# Fitting a helical minibinder to SdhE

An exposed tryptophan and nearby leucines offer a binder a greasy surface to bury, but on the FAD assembly factor SdhE, from unclassified Gammaproteobacteria, they lie among glutamates, arginines and a lysine. The chemical problem was to cover the nonpolar groups while leaving each charge either a partner or access to water.

Target sequence: MNVLRINYNLISTGRNSFPMKDVDYRKIGWRARRGMWELDLLLVPYCKEVLMSLPRSAQETFSRLLEEEDADLLSWFSRESSPDDEDFEAMIVAILDWKRKSVHQA

Starting minibinder, 90 residues: QAFDDALETEEDIRRAKESARRLAERIRRLIRESPDELDPEDLREYRRKLEKLERIAGSPNASLRVIAMIILLLFELLAEIYRALRRARQ

Modelled complex:
């Protein structure tokens, strides 16, 4: 179950997409750009390459995560602290795991 | 994808180096503030890793791709240290 949810990012379905995809995706992409390079490096590529392949609930979690303060996001991504929200915690871990794999392939 | 097309600019490289420097300073501060909570051998390795990453990111010839990799490795080092601190504190 967890492996399938994490690995869903790697399996393209090719379907004509989620009903609100185009509007939400572009807005989410602009929100992912924070101006702090530490966060932009993690958030922007994930948004562009993975978000569309995620289940709707995970897309909503990512959108909600972007509403958090930069200081909180940095604390969570550096693992200084963990968010109280379990969905946020899972998303932070998923983003870090994905980026680590991308760096290794490079 | 955002980085595949990029023609590196001096501005992008400068900003990436600032980002790496900020993360490195967070690690240095964390090590300085918690020396008694961490195993001395681990502290030595954290310092060695940090110094290596700082040297690479600070190189005049470092590419944007290399600096981005260093930033990610600095995040991983931070996470490693915080995990060790949590274990020490129970």
């Amino acid at each position: 179950m967890n492996v399938l949810r994490i690995n869903y990012n790697l399996i393209s379905t090719g379907r004509n997409s989620f009903p609100m995809k185009d509007v939400d995706y572009r807005k989410i992409g602009w929100r992912a750009r924070r101006g702090m390079w530490e966060l932009d490096l993690l958030l922007v590529p994930y948004c562009k390459e993975v978000l569309m392949s995620l289940p709707r609930s995970a897309q909503e979690t990512f959108s909600r995560l972007l509403e958090e303060e930069d200081a909180d996001l940095l604390s969570w991504f550096s693992r200084e602290s963990s968010p109280d929200d379990e969905d946020f915690e899972a998303m932070i871990v998923a983003i870090l795991d994905w980026k680590r794999k991308s760096v290794h392939q490079a | 994808q955002a980085f595949d097309d990029a023609l590196e600019t001096e501005e992008d490289i400068r900003r990436a180096k600032e980002s790496a420097r900020r993360l490195a300073e967070r690690i240095r501060r964390l090590i300085r503030e918690s020396p008694d909570e961490l195993d001395p051998e681990d502290l030595r390795e954290y310092r060695r890793k940090l110094e290596k990453l700082e040297r690479i990111a600070g190189s005049p010839n470092a590419s944007l791709r290399v600096i981005a990799m260093i930033i990610l490795l600095l995040f991983e080092l931070l996470a490693e240290i915080y995990r060790a601190l949590r274990r020490a504190r129970q």

The binder met this site mainly through helices 1 and 3. Both lay against target W37 and E38, and helix 3 also reached target L74, the stretch from F77 to E80, and a helix bearing K99, R100 and V103.

All structures and binding outcomes here came from computation, and none was measured. Each design made one or two swaps in the template, meaning the best design up to that point. Residues belong to the binder unless marked as the target's or SdhE's.

## 1. Y to R at position 82

Swapping Y to R at position 82 was predicted to make binding far worse. The tyrosine, on helix 3, had rested against the target loop residues R79 and E80. Arginine could in principle pair with that glutamate, but the variant could not be placed reliably on SdhE. Losing the flat ring, or adding positive charge beside target R79, may have been responsible. The starting design remained the template.

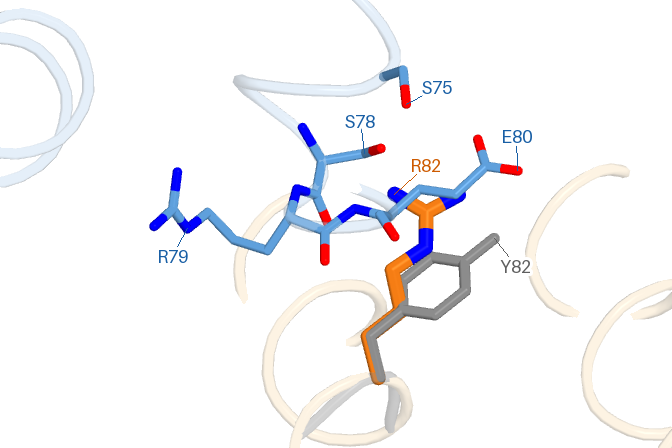
Y to R at position 82 near target S78, R79 and E80, with the variant overlaid on the template's pose, the old side chain gray, the new one orange and target residues blue. These views use one predicted model apiece and draw its polar contacts as dashes; some don't hold up in repeat predictions, and the text doesn't count them.

## 2. Q to N at position 1 and A to G at position 16

With Q to N at position 1 and A to G at position 16, the design was predicted to bind about as well as the template. Q1, in the terminal loop, had touched target E49, whereas asparagine found no lasting partner. On helix 1, glycine only grazed target W37, where alanine had rested, and the binder shifted. Neither original contact appeared essential, although the swaps could have offset each other. Neither was kept.

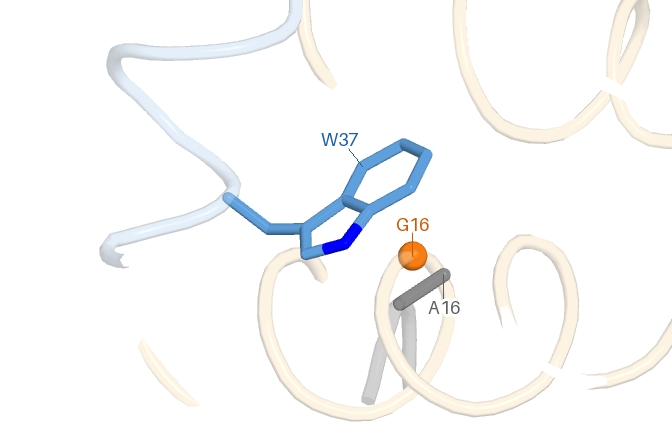
A to G at position 16, beside target W37.

## 3. L to R at position 78

Changing L to R at position 78 was predicted to destabilize the complex greatly. This helix 3 leucine had lain against target S78, and with arginine no dependable binding arrangement emerged. A long, charged side chain was probably hard to accommodate where leucine had supplied a compact nonpolar surface. The swap was dropped.

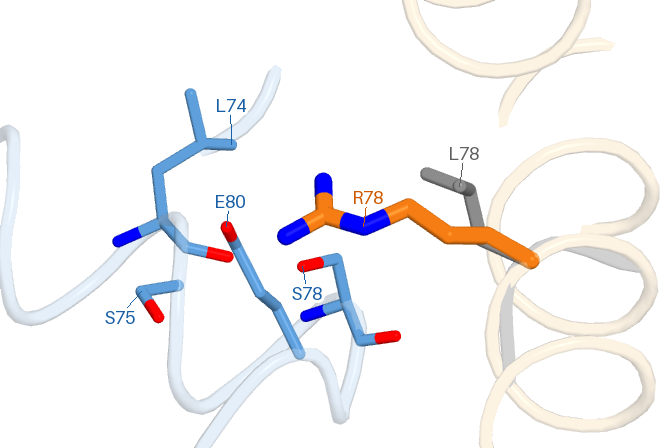
L to R at position 78, overlaid on the template's pose, with target L74, S75, S78 and E80.

## 4. D to A at position 4 and I to V at position 71

Together, D to A at position 4 and I to V at position 71 were predicted to stabilize the complex. Position 4, on helix 1, had no persistent target contact before or after. On helix 3, I71 had met target W37 and L41; valine kept both and also reached target E38 as the binder shifted. Being one carbon smaller, valine may have let the helix settle more comfortably, while alanine generally favors helices. Neither swap could be credited alone, and both entered the new template.

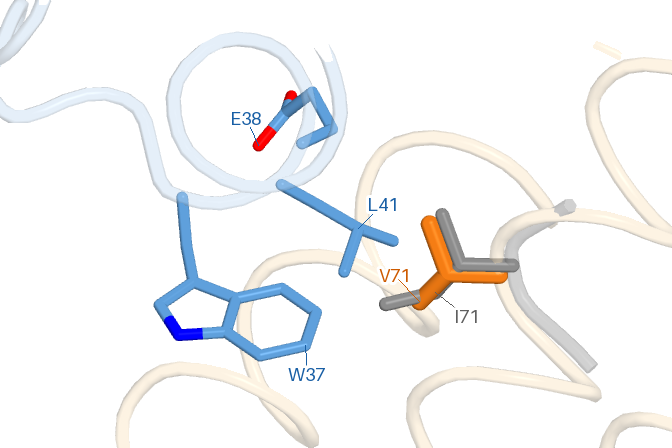
I to V at position 71, among target W37, E38 and L41.

## 5. R to K at position 22

The design carrying R to K at position 22 was predicted to bind worse. Both side chains formed a salt bridge from helix 1 to target E38, so the contacts alone did not explain the difference. Arginine's flat guanidinium group can engage both oxygens of a carboxylate, and perhaps offered better geometry than lysine's amine. R22 stayed.

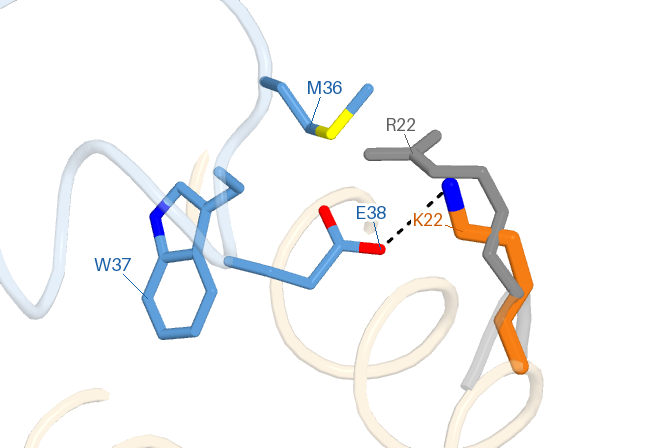
R to K at position 22, with target M36, W37 and E38.

## 6. Y to L at position 82

A swap of Y to L at position 82 was predicted to destabilize the complex severely. Tyrosine had covered target R79 and E80, but the leucine variant had no trustworthy placement. Since leucine is neutral, added charge could not explain both this result and design 1. Loss of the broad aromatic side chain was the likelier common cause, and the template kept Y82.

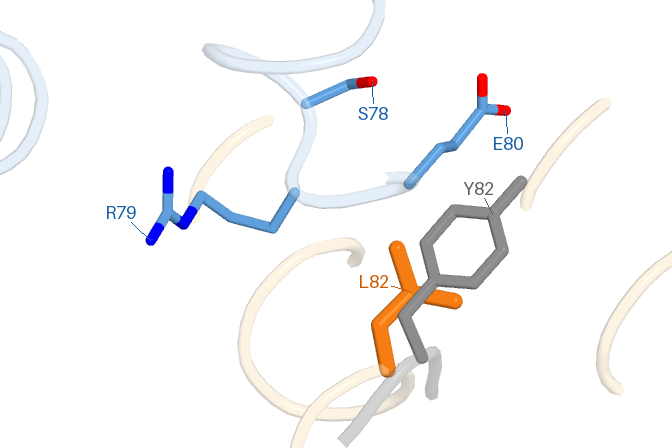
Y to L at position 82, next to target S78, R79 and E80.

## 7. R to S at position 26 and L to M at position 64

Combining R to S at position 26 with L to M at position 64 gave a design predicted to bind far worse. R26 had reached from helix 1 to form a salt bridge with target E80, whereas the short, neutral serine made no stable contact. On helix 3, methionine touched target W37 just as leucine had. The missing charge pair was the more obvious suspect, though the swaps were not separated. Both were discarded.

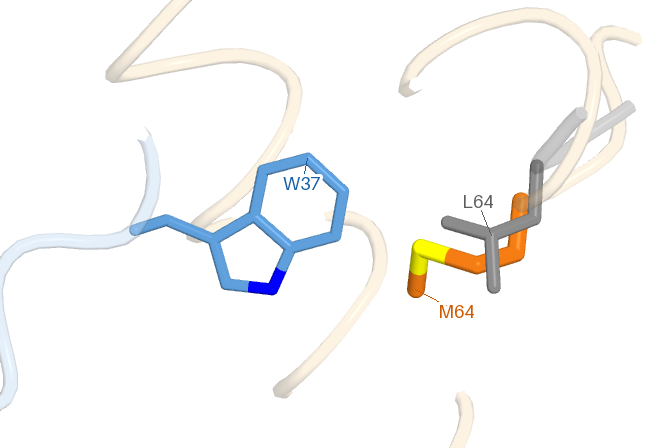
L to M at position 64, beside target W37.

## 8. L to I at position 64 and Y to I at position 82

The swaps L to I at position 64 and Y to I at position 82 were predicted to make binding much worse. L64 had met target W37, and Y82, far along helix 3, had met target R79 and E80. The variant's placement was too uncertain to assign new contacts. This agreed with a need for the ring at position 82, but left the effect of I64 unknown. The template was unchanged.

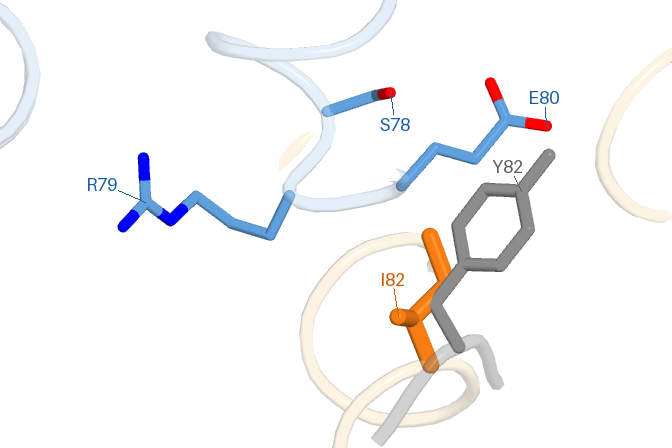
Y to I at position 82, with target S78, R79 and E80.

## 9. L to I at position 23

With L to I at position 23, the design was predicted to bind worse. Leucine, on helix 1, had only brushed target E38, and isoleucine made fuller contact. Elsewhere Y82 picked up target S78, while A68 lost target L41. Isoleucine branches right beside the backbone, and bulk there may have disturbed the fit of helix 3. Closer local contact was not enough, and the swap was dropped.

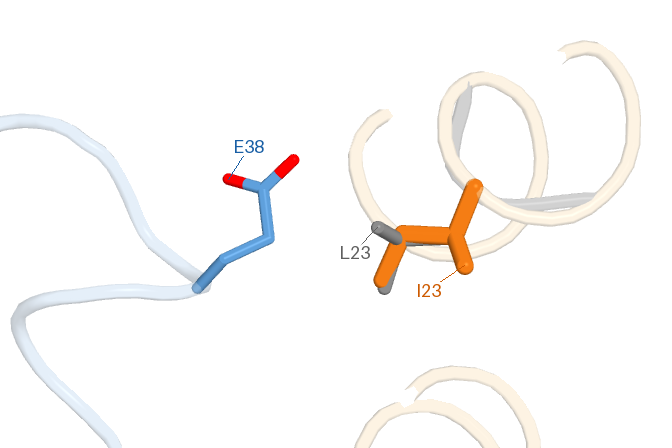
L to I at position 23 near target E38, with the old binder superimposed on the new pose.

## 10. R to G at position 15 and L to I at position 72

Pairing R to G at position 15 with L to I at position 72 was predicted to destabilize the complex. In this template, R15 on helix 1 hydrogen-bonded to the backbone of target G35 and lay against target W37; glycine kept only a glancing contact with the ring. On helix 3, position 72 exchanged target L41 for L42 while retaining target K99 and V103. A16 and V71 also lost target W37. Poorer coverage of the tryptophan was a plausible cause, attributable to neither swap alone. Neither was kept.

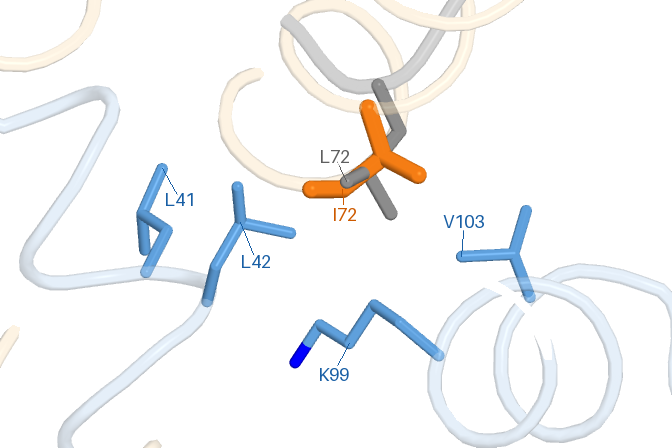
L to I at position 72, among target L41, L42, K99 and V103.

## 11. A to V at position 16

Changing A to V at position 16 was predicted to worsen binding. Valine still met target W37, but the binder moved. R15 lost its hydrogen bond to target G35, V71 lost target W37, and E76 no longer nestled against target R100. Given that glycine had been tolerated in design 2, the space beside the tryptophan seemed to suit small residues. A16 stayed.

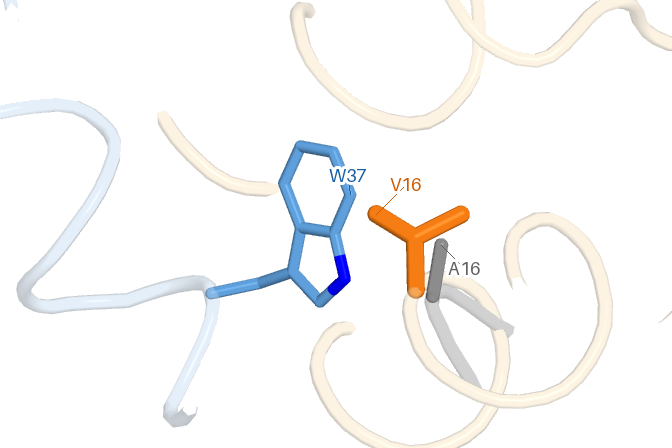
A to V at position 16 beside target W37, with the old binder superimposed on the new pose.

## 12. L to M at position 23

The design with L to M at position 23 was predicted to bind far better. Methionine lay against target E38, which leucine had scarcely reached, although S19 lost its packing with target E38 and E76 its packing with target R100. Isoleucine had also reached this glutamate, so shape probably mattered more than contact alone. An unbranched, flexible methionine could follow the glutamate's nonpolar stem without crowding the backbone. This design became the template.

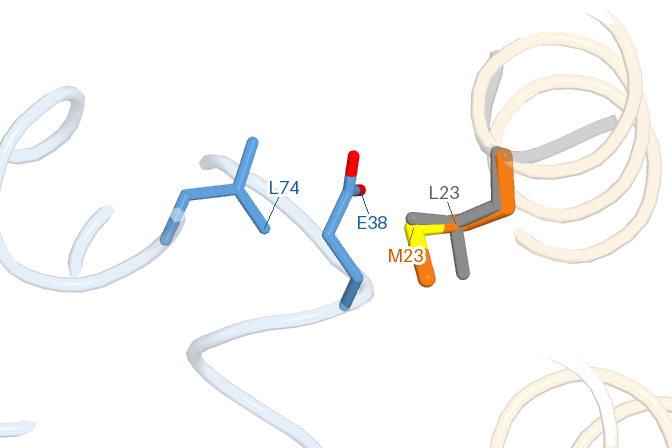
L to M at position 23, with target E38 and L74.

## 13. R to W at position 15 and S to T at position 19

Swapping R to W at position 15 and S to T at position 19 was predicted to destabilize the complex greatly. R15 only skimmed target W37 in this template, and tryptophan went instead to target A32 and R33. S19 had touched target W37 and hydrogen-bonded to target E38; threonine touched both without that bond. The binder shifted, and R26 traded its contact with target L74 for a hydrogen bond to target S78. Added bulk from either swap may have displaced helix 1, and both were rejected.

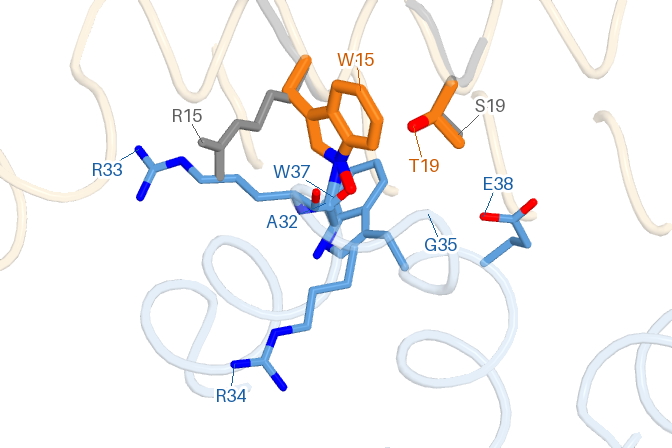
R to W at position 15 and S to T at position 19 near target A32, R33, W37 and E38, with the old binder superimposed on the new pose.

## 14. A to T at position 79

With A to T at position 79, binding was predicted to be far worse. Both residues sat against target R79 from helix 3. Y82 gained contact with target S78, but the salt bridge between E76 and target R100 disappeared. The branched, polar threonine may have been a poor fit where the helix approached the target loop. The template retained alanine.

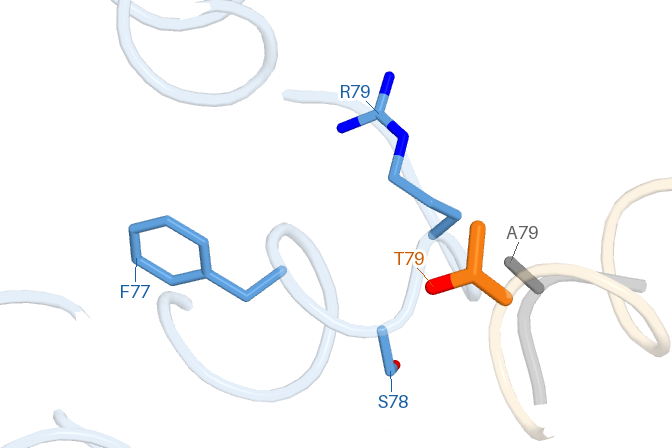
A to T at position 79, beside target F77, S78 and R79.

## 15. S to A at position 19

The swap S to A at position 19 was predicted to stabilize the complex. Serine had touched target W37 and hydrogen-bonded to target E38. Alanine gave up the bond and fitted against both residues, while R15 settled onto target W37. A hydrogen bond at an interface must repay the cost of stripping water from its partners, and this one may have earned little. Alanine also favors a helix more than serine does. It was carried into the template.

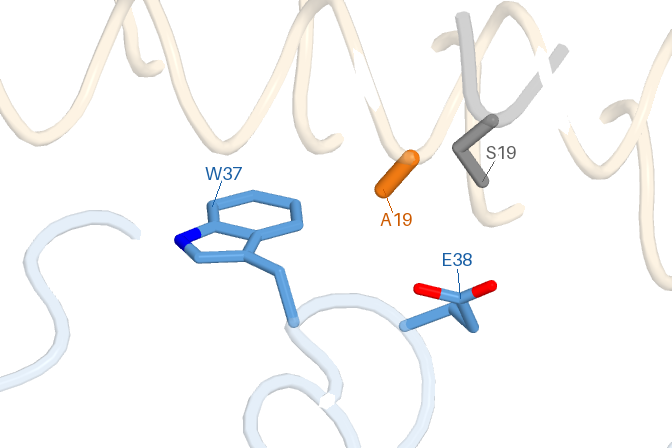
S to A at position 19, with target W37 and E38.

## 16. A to L at position 68

Changing A to L at position 68 gave a design predicted to bind much worse. Alanine, on helix 3, had fitted against target W37 and L41, but leucine kept only the latter. The binder moved, and A16, L64 and V71 all lost the target tryptophan. The larger side chain apparently acted as a wedge, despite being suitably nonpolar. It was not kept.

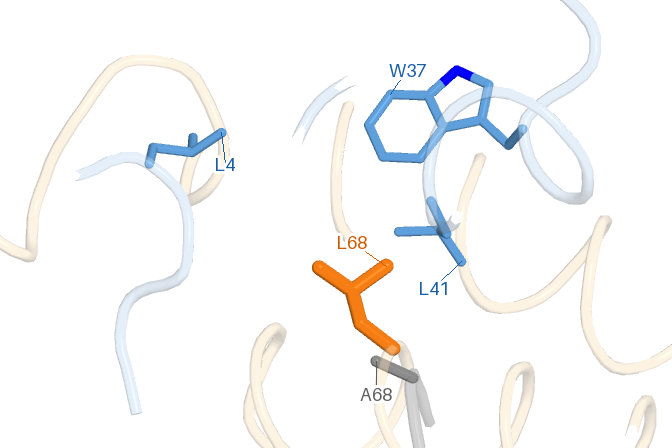
A to L at position 68, among target L4, W37 and L41.

## 17. F to N at position 3 and A to T at position 79

Together, F to N at position 3 and A to T at position 79 were predicted to destabilize the complex severely. F3, on helix 1, had touched SdhE in the starting design, but by now neither it nor asparagine held a lasting contact. T79 still met target R79 and added a hydrogen bond to the backbone of target S78, a residue that Y82 again picked up. Design 14 suggested that threonine alone could account for the loss, which the new bond did not prevent. Both swaps were dropped.

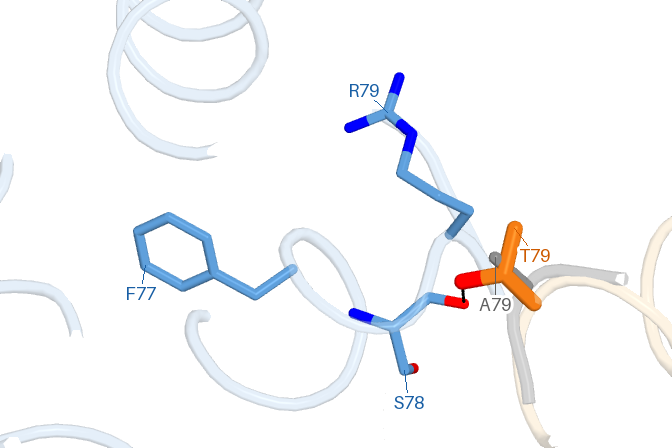
A to T at position 79, shown with target F77, S78 and R79.

## 18. A to M at position 16

The design bearing A to M at position 16 was predicted to bind far worse. Methionine kept alanine's contact with target W37 and extended to target L41. D12 gained target W37 and L72 gained target L42, but L64 and V71 both lost the tryptophan. As with valine, bulk at position 16 seemed to separate helix 3 from the ring, and the template stood.

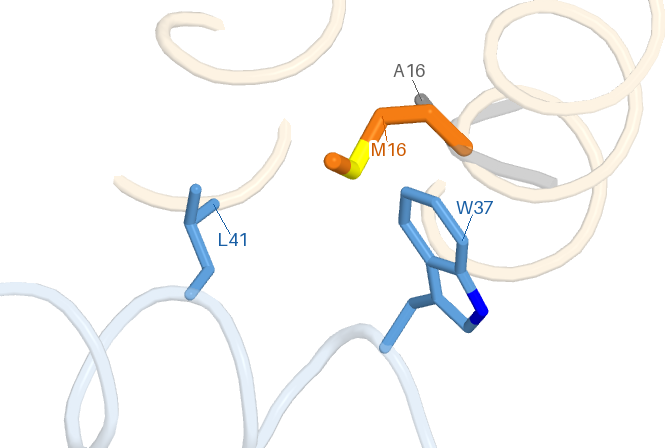
A to M at position 16, next to target W37 and L41.

## The resulting binder

Design 15 was the best overall and was predicted to bind far better than the start, with a confidently modelled interface. It carried D to A at position 4, S to A at position 19, L to M at position 23 and I to V at position 71.

Final sequence: QAFADALETEEDIRRAKEAARRMAERIRRLIRESPDELDPEDLREYRRKLEKLERIAGSPNASLRVIAMIVLLLFELLAEIYRALRRARQ

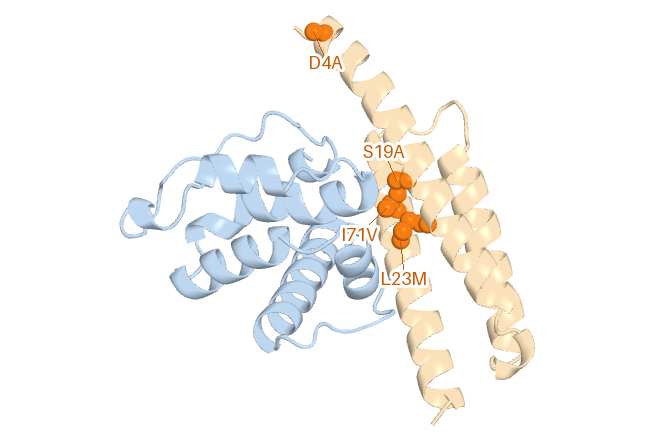
The whole final complex, with SdhE pale blue, the binder pale orange and the side chains that differ from the start as orange spheres.

## What SdhE wanted from a binder

Around target W37 and L41, the predictions favored small nonpolar side chains at A16, A19, A68 and V71, bordered by R15 and L64. At target E38 they favored flexible methionine at position 23 and arginine at position 22 to pair with the charge.

Along target S78 to E80, they favored leucine at 78, alanine at 79 and tyrosine at 82, and probably the salt bridge from R26. L72 lay against target L41 and K99, and was changed only alongside another swap. F75 spanned the middle of the site, M69 met target V103, and R86 bonded to the backbone of target R79, but these were never varied.

The predictions argued against extra bulk at 16, 68 or 79, isoleucine at 23, lysine at 22, arginine at 78 and loss of the ring at 82. Added contacts often came with worse predicted binding, especially when neighboring residues lost their hold on target W37.